The target was an HK97-gp10 family phage tail protein from an unclassified Nostoc, and the binder was an antibody Fv, made of paired heavy-chain and light-chain variable domains.

Target sequence: MFNYTIKASGPLFEGKVTTKKIIEAALKETADFAKNTVKNVTPVKSGALKSGWLTTVNRKSVTLSNSVIYAPYVEKKVQMVNRSLPVINENLQQNIAKGINKLK

Starting antibody: VH: QVELVQSGAEVKKPGESLKISCKGSGYTSTYQYIGWVRQAPGKGLEWMGEINLDDGKIEYSPSFQGQVTISADKSISTAYLQWSSLKASDTAMYYCARPSLDPPMFAYWGQGTLVTVSS VL: DIALTQPASVSGSPGQSITISCTGTSSDIGRYNLVSWYQQHPGKAPKLMIYEVSKRPSGVSNRFSGSKSGNTASLTISGLQAEDEADYYCSSPSSDGYVIVFGGGTKLTVL

Computed backbone of the complex, before any changes:
């Protein structure tokens, strides 16, 4: 089984605002973005690999998973997740910043 | 889409150079590898290496590192296998194969290029 | 050179079942569930018969089956027919996932 965890970390977590609900909401929004972003760069022949992507949202993280048995092999070759990390991380930071702005 | 067309048979002398080709067509995937497989007369299949047509990265089998050069021209979907100085022991059938990545397997094979090196 | 070990030959009579073994290591067959099997008739390119240890591509007879235990994969052909006479090769990714290894090949003779 393939797993990759994206943790909510960085400058936006150093503020004085107690933001548990904001972080959880941002992670849920990021989970959908991450899943779609990785699906768009996933090789397709049978369609099983692309359809195998799932996300799990935890308190401070999003985990991308794929239970297709060859997903780790394909990630080593074409780096579906690794190539997507910059835009996924940017999306998470934007979602957190958006949630913080709504407190005002 | 599954068409790998290899260049024609070659008859060469030891010490000559050679470059054979494998052209893919009918493929729309963004992640395309072409691998090379050698089969000496009466012998088994040996994986020589592969090239990723998208970024040009090459992996060689340790047994063939430094013995051949793998290259590609992405603009015409073509991979190459090249020798600078052929030996009689290079006499073999050379196949190209294109792996599927979903699932990973060598589902597509070229017809083979017979290379004969004799004095 | 060859990282996967196969018997040089096996034989069987029409209608019988035979099994071809392919033994690797914990760095190839034991690490990945990505064993493939290829059939090659004389003068022809190899044909994929089994992938992911036990799956058959469309168009491959259900007489062909695959399995794996530890570092050893097996191809079983039931109901042998004359056209099954060919060379058979196993294949797996190696430890880094970028290198592919083949077995030495097994000649199947149908008597």
């Amino acid at each position: 089984m393939f797993n990759y965890t994206i943790k909510a970390s960085g400058p936006l977590f150093e503020g004085k605002v107690t933001t548990k609900k904001i972080i959880e909401a941002a992670l849920k929004e990021t989970a959908d973005f991450a899943k779609n972003t990785v699906k768009n760069v996933t090789p397709v022949k049978s369609g099983a690999l692309k359809s195998g992507w799932l996300t799990t949202v935890n308190r401070k993280s999003v985990t991308l998973s794929n239970s297709v048995i060859y997903a780790p092999y394909v990630e080593k070759k074409v780096q579906m997740v690794n190539r997507s990390l910059p835009v996924i991380n940017e999306n998470l930071q934007q979602n957190i910043a958006k949630g913080i702005n709504k407190l005002k | 889409q599954v068409e790998l067309v290899q260049s024609g048979a070659e008859v060469k002398k030891p010490g000559e150079s050679l470059k054979i080709s494998c052209k893919g067509s009918g493929y729309t995937s963004t992640y395309q590898y072409i691998g090379w497989v050698r089969q000496a007369p009466g012998k088994g299949l040996e994986w020589m290496g592969e090239i990723n047509l998208d970024d040009g990265k090459i992996e060689y089998s340790p047994s063939f590192q430094g013995q051949v050069t793998i290259s590609a021209d992405k603009s015409i979907s073509t991979a190459y296998l090249q020798w600078s100085s052929l030996k009689a022991s290079d006499t073999a059938m050379y196949y190209c194969a294109r792996p599927s990545l979903d699932p990973p397997m060598f589902a597509y094979w070229g017809q083979g290029t017979l290379v004969t090196v004799s004095s | 050179d060859i990282a996967l070990t196969q018997p040089a030959s096996v034989s069987g009579s029409p209608g019988q079942s035979i099994t071809i073994s392919c033994t690797g290591t914990s760095s190839d067959i034991g690490r990945y569930n990505l064993v493939s099997w290829y059939q090659q008739h004389p003068g022809k390119a190899p044909k994929l018969m089994i992938y992911e240890v036990s799956k058959r591509p469309s168009g491959v007879s259900n007489r062909f089956s695959g399995s794996k235990s530890g570092n050893t994969a097996s191809l079983t052909i039931s109901g042998l027919q004359a056209e099954d006479e060919a060379d058979y090769y196993c294949s797996s990714p190696s430890s880094d996932g970028y290198v592919i290894v083949f077995g030495g090949g097994t000649k199947l003779t149908v008597l």

The site combined two stretches of target helix and loop. One ran from Val41 to Leu49, taking in Pro43, Lys45 and Ser46. The other ran from Ile69 to Arg83, presenting the rings of Tyr70 and Tyr73 alongside valines and positively charged side chains. Residues are numbered sequentially along each chain, not by an antibody convention.

All structures and binding effects described here were predicted by computer, and none was measured in an experiment. Each design was built from, and compared with, the best one so far, called the incumbent.

## Design 1: heavy-chain Y31F

Heavy-chain Tyr31, in CDR-H1, lay against target Val41, Pro43 and Val78 and hydrogen-bonded to the Val41 backbone. Y31F removed its hydroxyl group.

The design scored level with the incumbent, so tyrosine stayed. Phenylalanine lost the hydrogen bond but kept the packing and also reached target Arg83, suggesting that the ring mattered more than the hydroxyl.

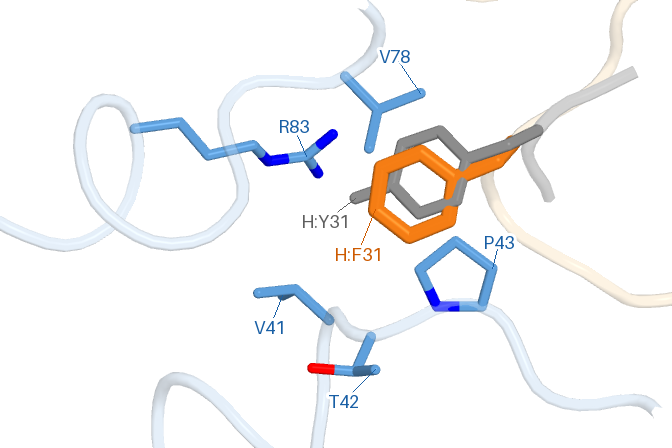
Heavy-chain Y31F, with the old side chain in gray, the new one in orange, and target residues including Val41, Pro43, Val78 and Arg83 in blue. Each close-up shows one of several predicted models, with close polar atoms joined by dashes; the discussion ignores those that don't recur across predictions.

## Design 2: heavy-chain L101E

In CDR-H3, heavy-chain Leu101 rested on target Pro43. L101E exchanged this hydrophobic side chain for a negatively charged one.

The mutation was predicted to impair binding and was dropped. The complex could not be modelled reliably, but a carboxylate is costly to strip of water, and a proline ring would probably offer little in return.

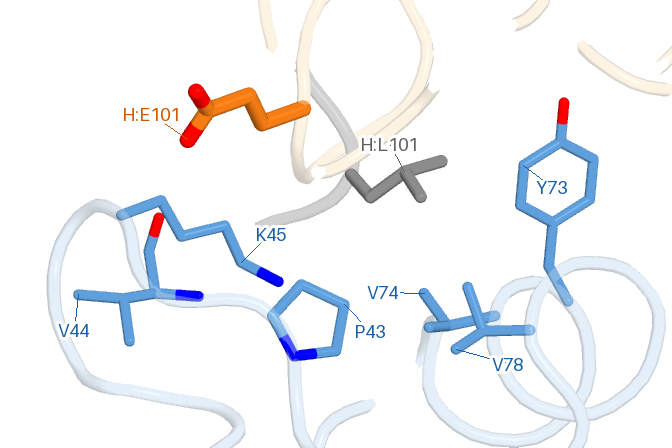
Heavy-chain L101E beside target Pro43, Lys45, Val74 and Val78.

## Design 3: heavy-chain P103F and P104L

Further along CDR-H3, heavy-chain Pro103 touched target Tyr70, while its neighbour Pro104 touched target Tyr70 and Tyr73. P103F and P104L replaced both with larger hydrophobic residues.

The modelled interface deteriorated sharply, and the prolines were retained. No dependable structure emerged. Proline both restricts the backbone and sits well against aromatic rings, so loop shape and fit may each have suffered.

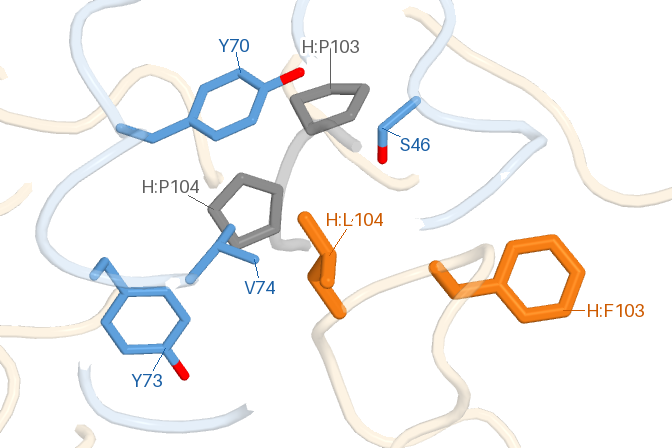
Heavy-chain P103F and P104L with target Ser46, Tyr70, Tyr73 and Val74.

## Design 4: heavy-chain P103F

Here heavy-chain P103F was made alone, putting an aromatic ring in place of the proline that met target Tyr70.

This design scored far below the incumbent and was discarded. Its contacts were uncertain, but changing position 103 was evidently enough for a large predicted loss. Phenylalanine may have been too bulky, or may have let the loop relax out of shape.

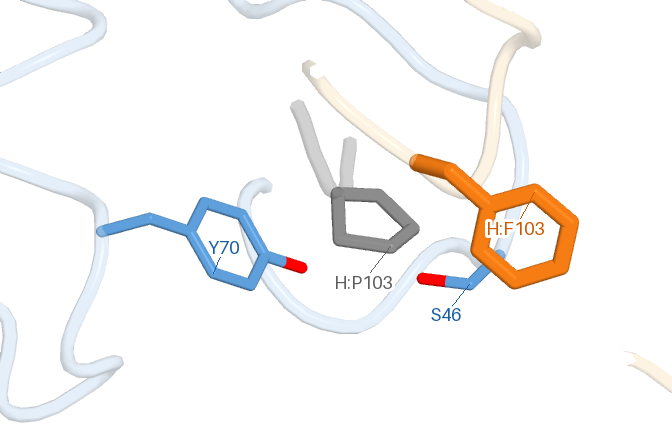
Heavy-chain P103F laid onto the earlier design's pose, near target Ser46 and Tyr70.

## Design 5: light-chain Y98D

Light-chain Tyr98, in CDR-L3, leaned on target Lys76. Y98D put a short acidic side chain in its place.

Predicted binding was essentially unchanged, and the incumbent stood. The aspartate found no lasting partner on the target. Elsewhere, heavy-chain Tyr33 gained contact with target Val78, and light-chain Asn33 lost contact with target Ile69. Placing an acid near a lysine did not guarantee a salt bridge.

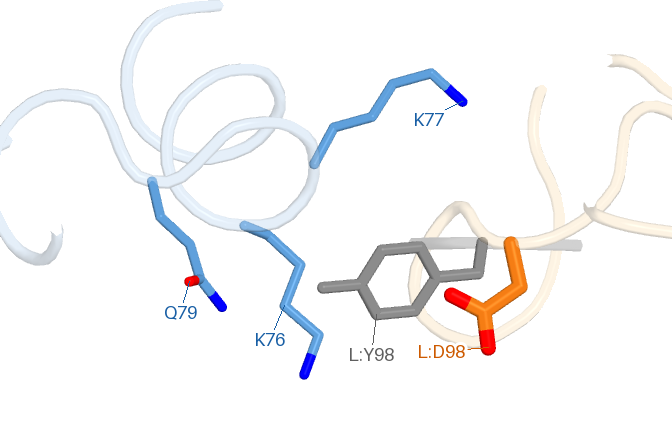
Light-chain Y98D with target Lys76, Lys77 and Gln79.

## Design 6: heavy-chain D102H and P103R

Heavy-chain Asp102, in CDR-H3, hydrogen-bonded to the target backbone at Lys45, Ser46, Gly47 and Leu49, and to the side chains of Ser46 and Tyr70. It also nestled against target Val44, Leu49 and Tyr70. D102H was paired with P103R, which replaced the adjacent proline resting on target Tyr70.

Together they were expected to hurt badly, and neither was kept. The antibody's placement was uncertain. A carboxylate can gather several backbone NH groups around itself, an arrangement histidine would struggle to copy, although losing the proline could also explain the result.

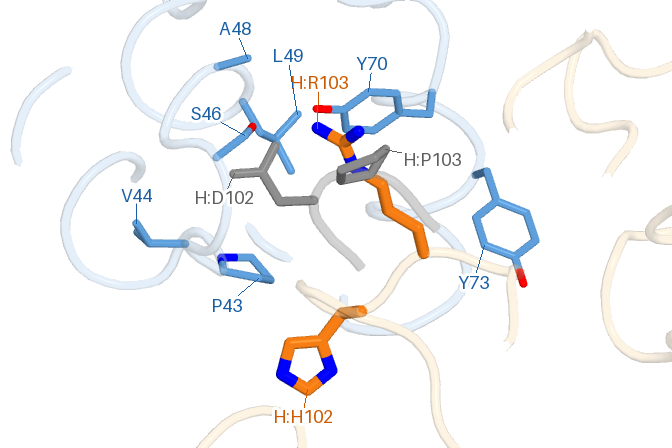
Heavy-chain D102H and P103R overlaid on the earlier design's pose, with target Val44, Ser46, Leu49 and Tyr70.

## Design 7: heavy-chain D102S and P103N

D102S and P103N put small, neutral, polar residues at the same heavy-chain positions, where aspartate had engaged the target's Ser46 loop and proline its Tyr70.

The pair scored far below the incumbent and was set aside, with no trustworthy model of its contacts. Excess bulk was a less likely explanation here. Serine lacks the reach and charge of aspartate, and asparagine lacks the rigidity of proline; either could have mattered.

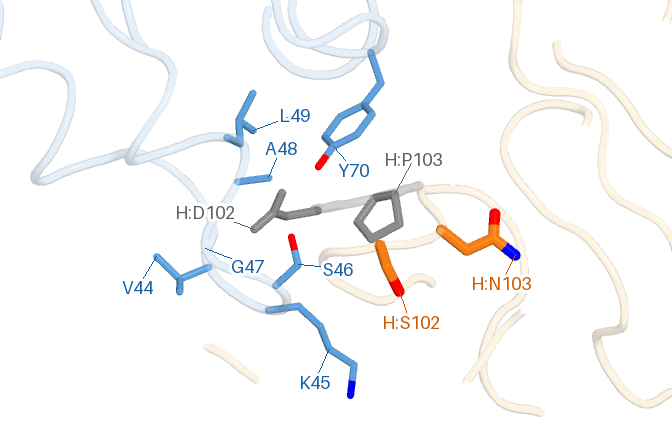
Heavy-chain D102S and P103N placed on the earlier design's pose, beside target Val44 through Leu49 and Tyr70.

## Design 8: heavy-chain D102L and light-chain Y32R

Heavy-chain D102L swapped the aspartate bonded to the target's Ser46 loop for a nonpolar residue of similar shape. Light-chain Y32R, in CDR-L1, replaced a tyrosine that only grazed target Lys76.

The combination was predicted to impair binding severely and went no further. Its geometry remained unresolved. Leucine's side chain cannot accept hydrogen bonds, which seems the likelier cause, but arginine near a lysine may have added repulsion.

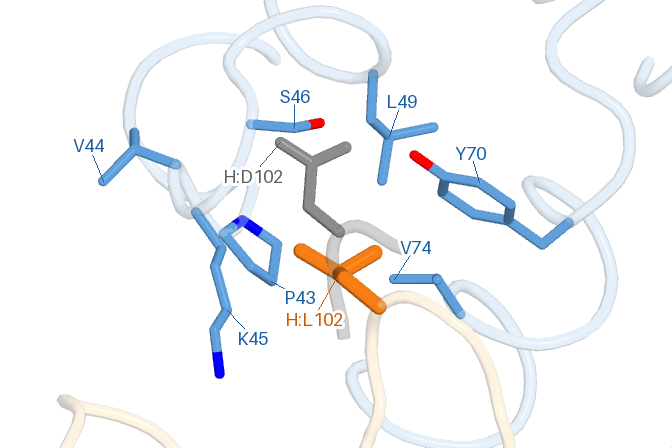
Heavy-chain D102L among target Val44, Lys45, Ser46, Leu49 and Tyr70.

## Design 9: heavy-chain P103H

P103H offered a polar aromatic ring where heavy-chain Pro103 met target Tyr70.

The design scored below the incumbent, though the drop was smaller than with phenylalanine, and proline stayed. No reliable contacts were available to explain that difference. Both single mutations fit the idea that this position favored proline's compact shape or constrained backbone.

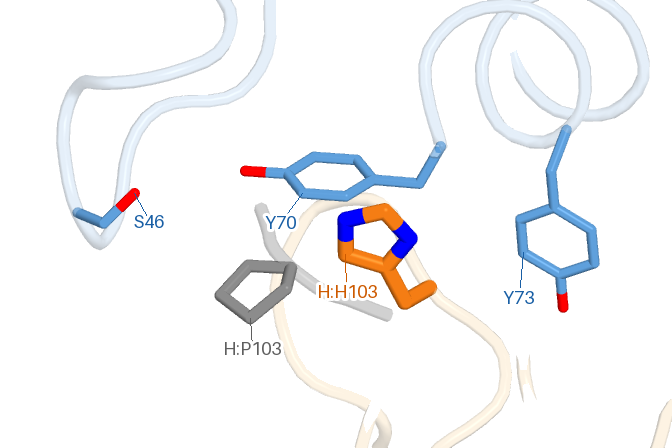
Heavy-chain P103H superimposed on the earlier design's pose, with target Ser46, Tyr70 and Tyr73.

## Design 10: heavy-chain Y33F

Heavy-chain Tyr33, in CDR-H1, pressed against target Lys77 and hydrogen-bonded to its backbone. Y33F took away the hydroxyl.

The modelled interface improved, and this design became the incumbent. Phenylalanine gave up the hydrogen bond and settled against target Val78. A partly buried hydroxyl must repay the cost of leaving water, and a plain ring beside valine may have been the better bargain.

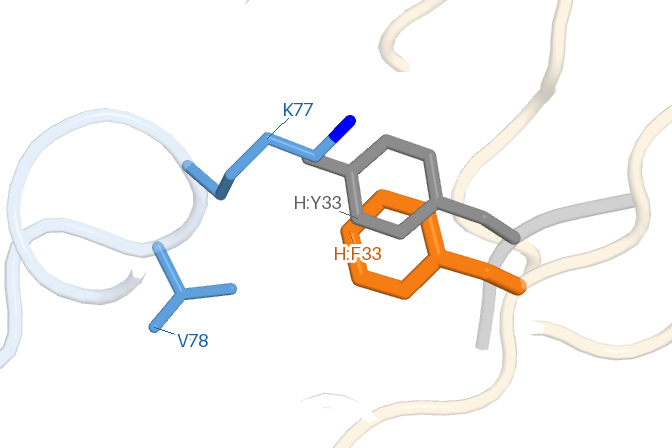
Heavy-chain Y33F next to target Lys77 and Val78.

## Design 11: light-chain Y98S

Y98S shrank light-chain Tyr98, whose ring lay along target Lys76, to a serine.

It made no appreciable difference to predicted binding and was not adopted. Serine only skimmed target Lys76 and Lys77, while light-chain Tyr32 picked up contact with target Tyr73. As with aspartate, the ring at position 98 appeared dispensable.

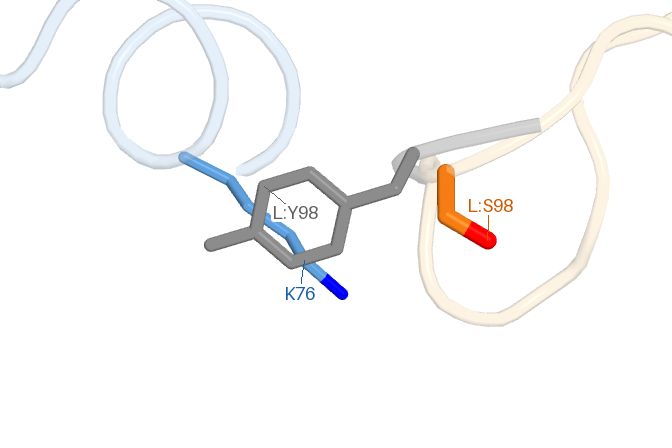
Light-chain Y98S beside target Lys76.

## Design 12: heavy-chain S100E

Heavy-chain Ser100, in CDR-H3, made only glancing contact with target Lys45. S100E added length and a negative charge.

The mutation was expected to help, and it joined Y33F in the incumbent. Glutamate packed against target Lys45, so reach and complementary charge may both have contributed, although no salt bridge appeared. Heavy-chain Asp102 gained contact with target Pro43, as did light-chain Tyr32 with target Tyr73. Meanwhile, heavy-chain Met105 lost its packing with target Lys45, and light-chain Glu52 with target Tyr70.

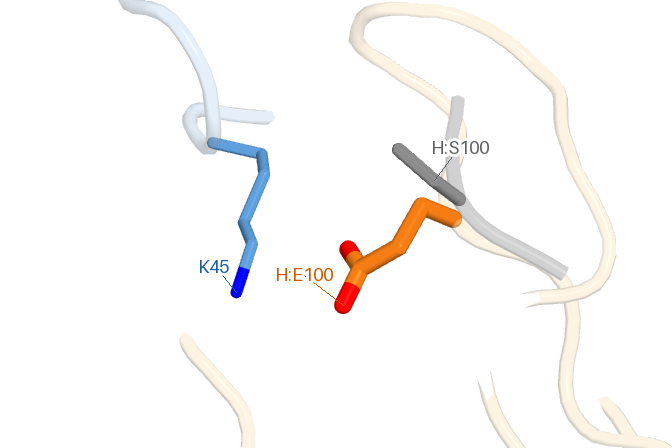
Heavy-chain S100E alongside target Lys45.

## Design 13: heavy-chain Y31W

Heavy-chain Tyr31 now touched target Pro43, Val78 and Arg83, with hydrogen bonds to Arg83 and the Val41 backbone. Y31W enlarged its ring system.

The result was roughly a tie, leaving the incumbent in place. Tryptophan kept the packing and the backbone bond but lost the bond to Arg83. Heavy-chain Asp55 formed a salt bridge with that arginine, and heavy-chain Leu101 reached target Val74. This patch seemed to accept all three aromatic residues about equally.

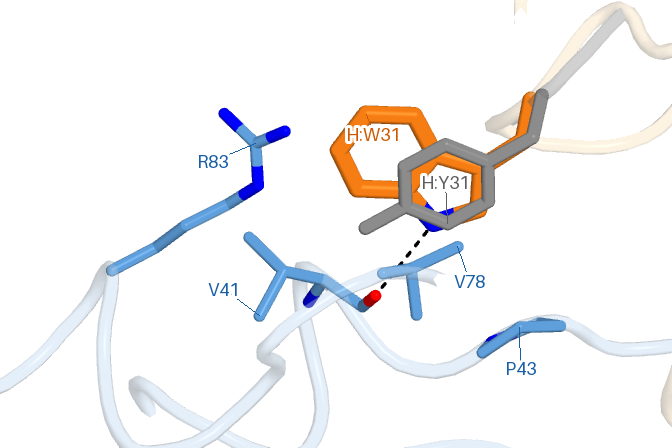
Heavy-chain Y31W with target Val41, Pro43, Val78 and Arg83.

## Design 14: heavy-chain F33M and D102F

F33M put a flexible side chain where heavy-chain Phe33 met target Val78. D102F put a hydrophobic ring where heavy-chain Asp102 bonded to the target's Ser46 loop and Tyr70.

The modelled interface deteriorated greatly, and both mutations were rejected. The new phenylalanine touched target Pro43, Tyr70 and Val74 but made none of the aspartate's hydrogen bonds, and methionine merely brushed target Lys77 and Val78. Heavy-chain Pro103 lost contact with target Tyr70, and heavy-chain Tyr108 lost a hydrogen bond to target Lys45.

A new salt bridge from heavy-chain Glu100 to that lysine did not compensate, nor did packing between light-chain Leu34 and target Tyr73. The missing aspartate network was probably the main cost, though methionine may have shared the blame.

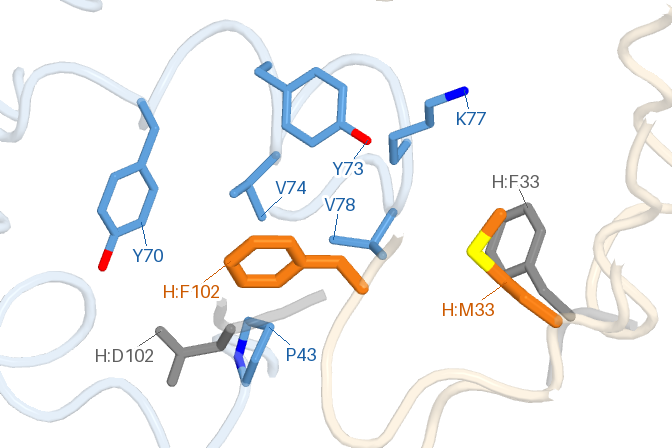
Heavy-chain F33M and D102F, with the old binder laid onto the new pose, near target Pro43, Tyr70, Val74, Lys77 and Val78.

## Design 15: heavy-chain P99L and light-chain P93L

Heavy-chain Pro99, in CDR-H3, had no persistent target contact, while light-chain Pro93, in CDR-L3, sat against target Tyr73. P99L and P93L turned both into leucine.

The pair was predicted to improve binding and was carried forward. Light-chain Leu93 kept the contact with target Tyr73, and heavy-chain Leu99 lightly touched target Tyr73 and Lys77. Heavy-chain Tyr31, Leu101 and Asp102 gained packing with target Val41, Val74 and Ser46, respectively, while the packing that had appeared with S100E disappeared. The leucines may have reseated the loops, but the contacts gave no clear explanation, and neither mutation was tested alone.

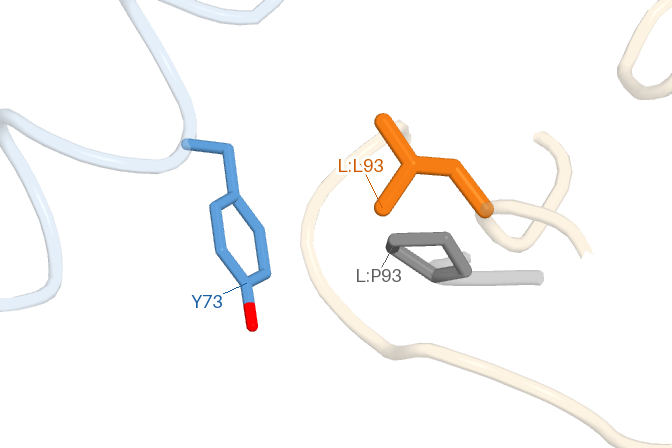
Light-chain P93L against target Tyr73.

## Design 16: heavy-chain D102I and P104T

Heavy-chain Asp102 still bonded to the target's Ser46 loop, and heavy-chain Pro104 still lay against target Tyr70 and Tyr73. D102I and P104T introduced side chains that branch close to the backbone.

The design scored far below the incumbent and was not kept. No convincing bound arrangement emerged. Isoleucine could not supply the carboxylate's hydrogen bonds, and threonine may have disturbed the fit against the tyrosines.

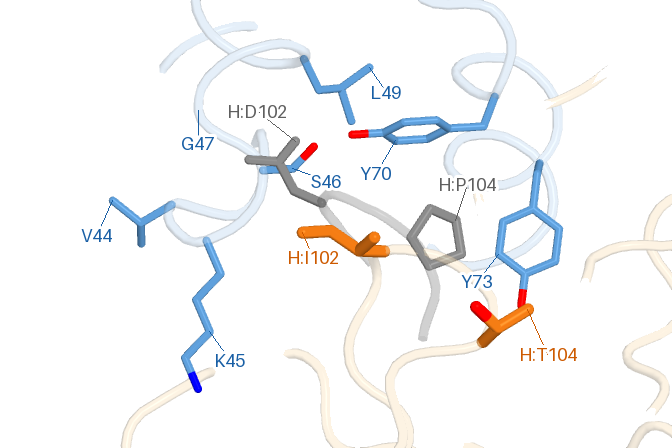
Heavy-chain D102I and P104T with target Lys45, Ser46, Leu49, Tyr70 and Tyr73.

## What this target wants

Design 15 was the best overall and scored far above the start. It carried heavy-chain Y33F, P99L and S100E, plus light-chain P93L.

Final antibody: VH: QVELVQSGAEVKKPGESLKISCKGSGYTSTYQFIGWVRQAPGKGLEWMGEINLDDGKIEYSPSFQGQVTISADKSISTAYLQWSSLKASDTAMYYCARLELDPPMFAYWGQGTLVTVSS VL: DIALTQPASVSGSPGQSITISCTGTSSDIGRYNLVSWYQQHPGKAPKLMIYEVSKRPSGVSNRFSGSKSGNTASLTISGLQAEDEADYYCSSLSSDGYVIVFGGGTKLTVL

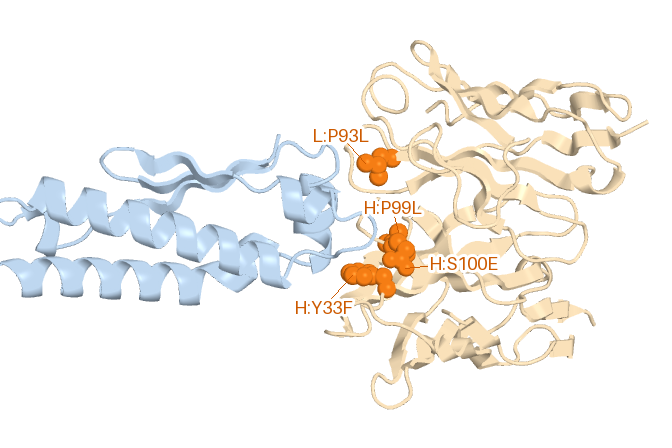
The whole final complex, with the target in pale blue, the antibody in pale orange and side chains that differ from the start as orange spheres.

In this confidently modelled complex, CDR-H3 carried the core of the interface. The predictions favored a small hydrogen-bonding acid at heavy-chain 102, facing the target's Ser46 loop, and a hydrophobic residue at heavy-chain 101, against target Pro43 and Val74. They also favored keeping heavy-chain Pro103 and Pro104 against the target's tyrosines. The evidence for Asp102 and Pro104 was less direct, since neither was mutated alone.

Around that core, the predictions favored an aromatic ring at heavy-chain 31, phenylalanine at heavy-chain 33 beside target Val78, glutamate at heavy-chain 100, and the two new leucines together near target Tyr73. Heavy-chain Glu50 and Glu59 formed salt bridges with target Lys77 but were never varied, while light-chain 98 tolerated small polar replacements. The changes to avoid, on these predictions, were an acid at heavy-chain 101, an aromatic ring at heavy-chain 103, and combinations that removed heavy-chain Asp102.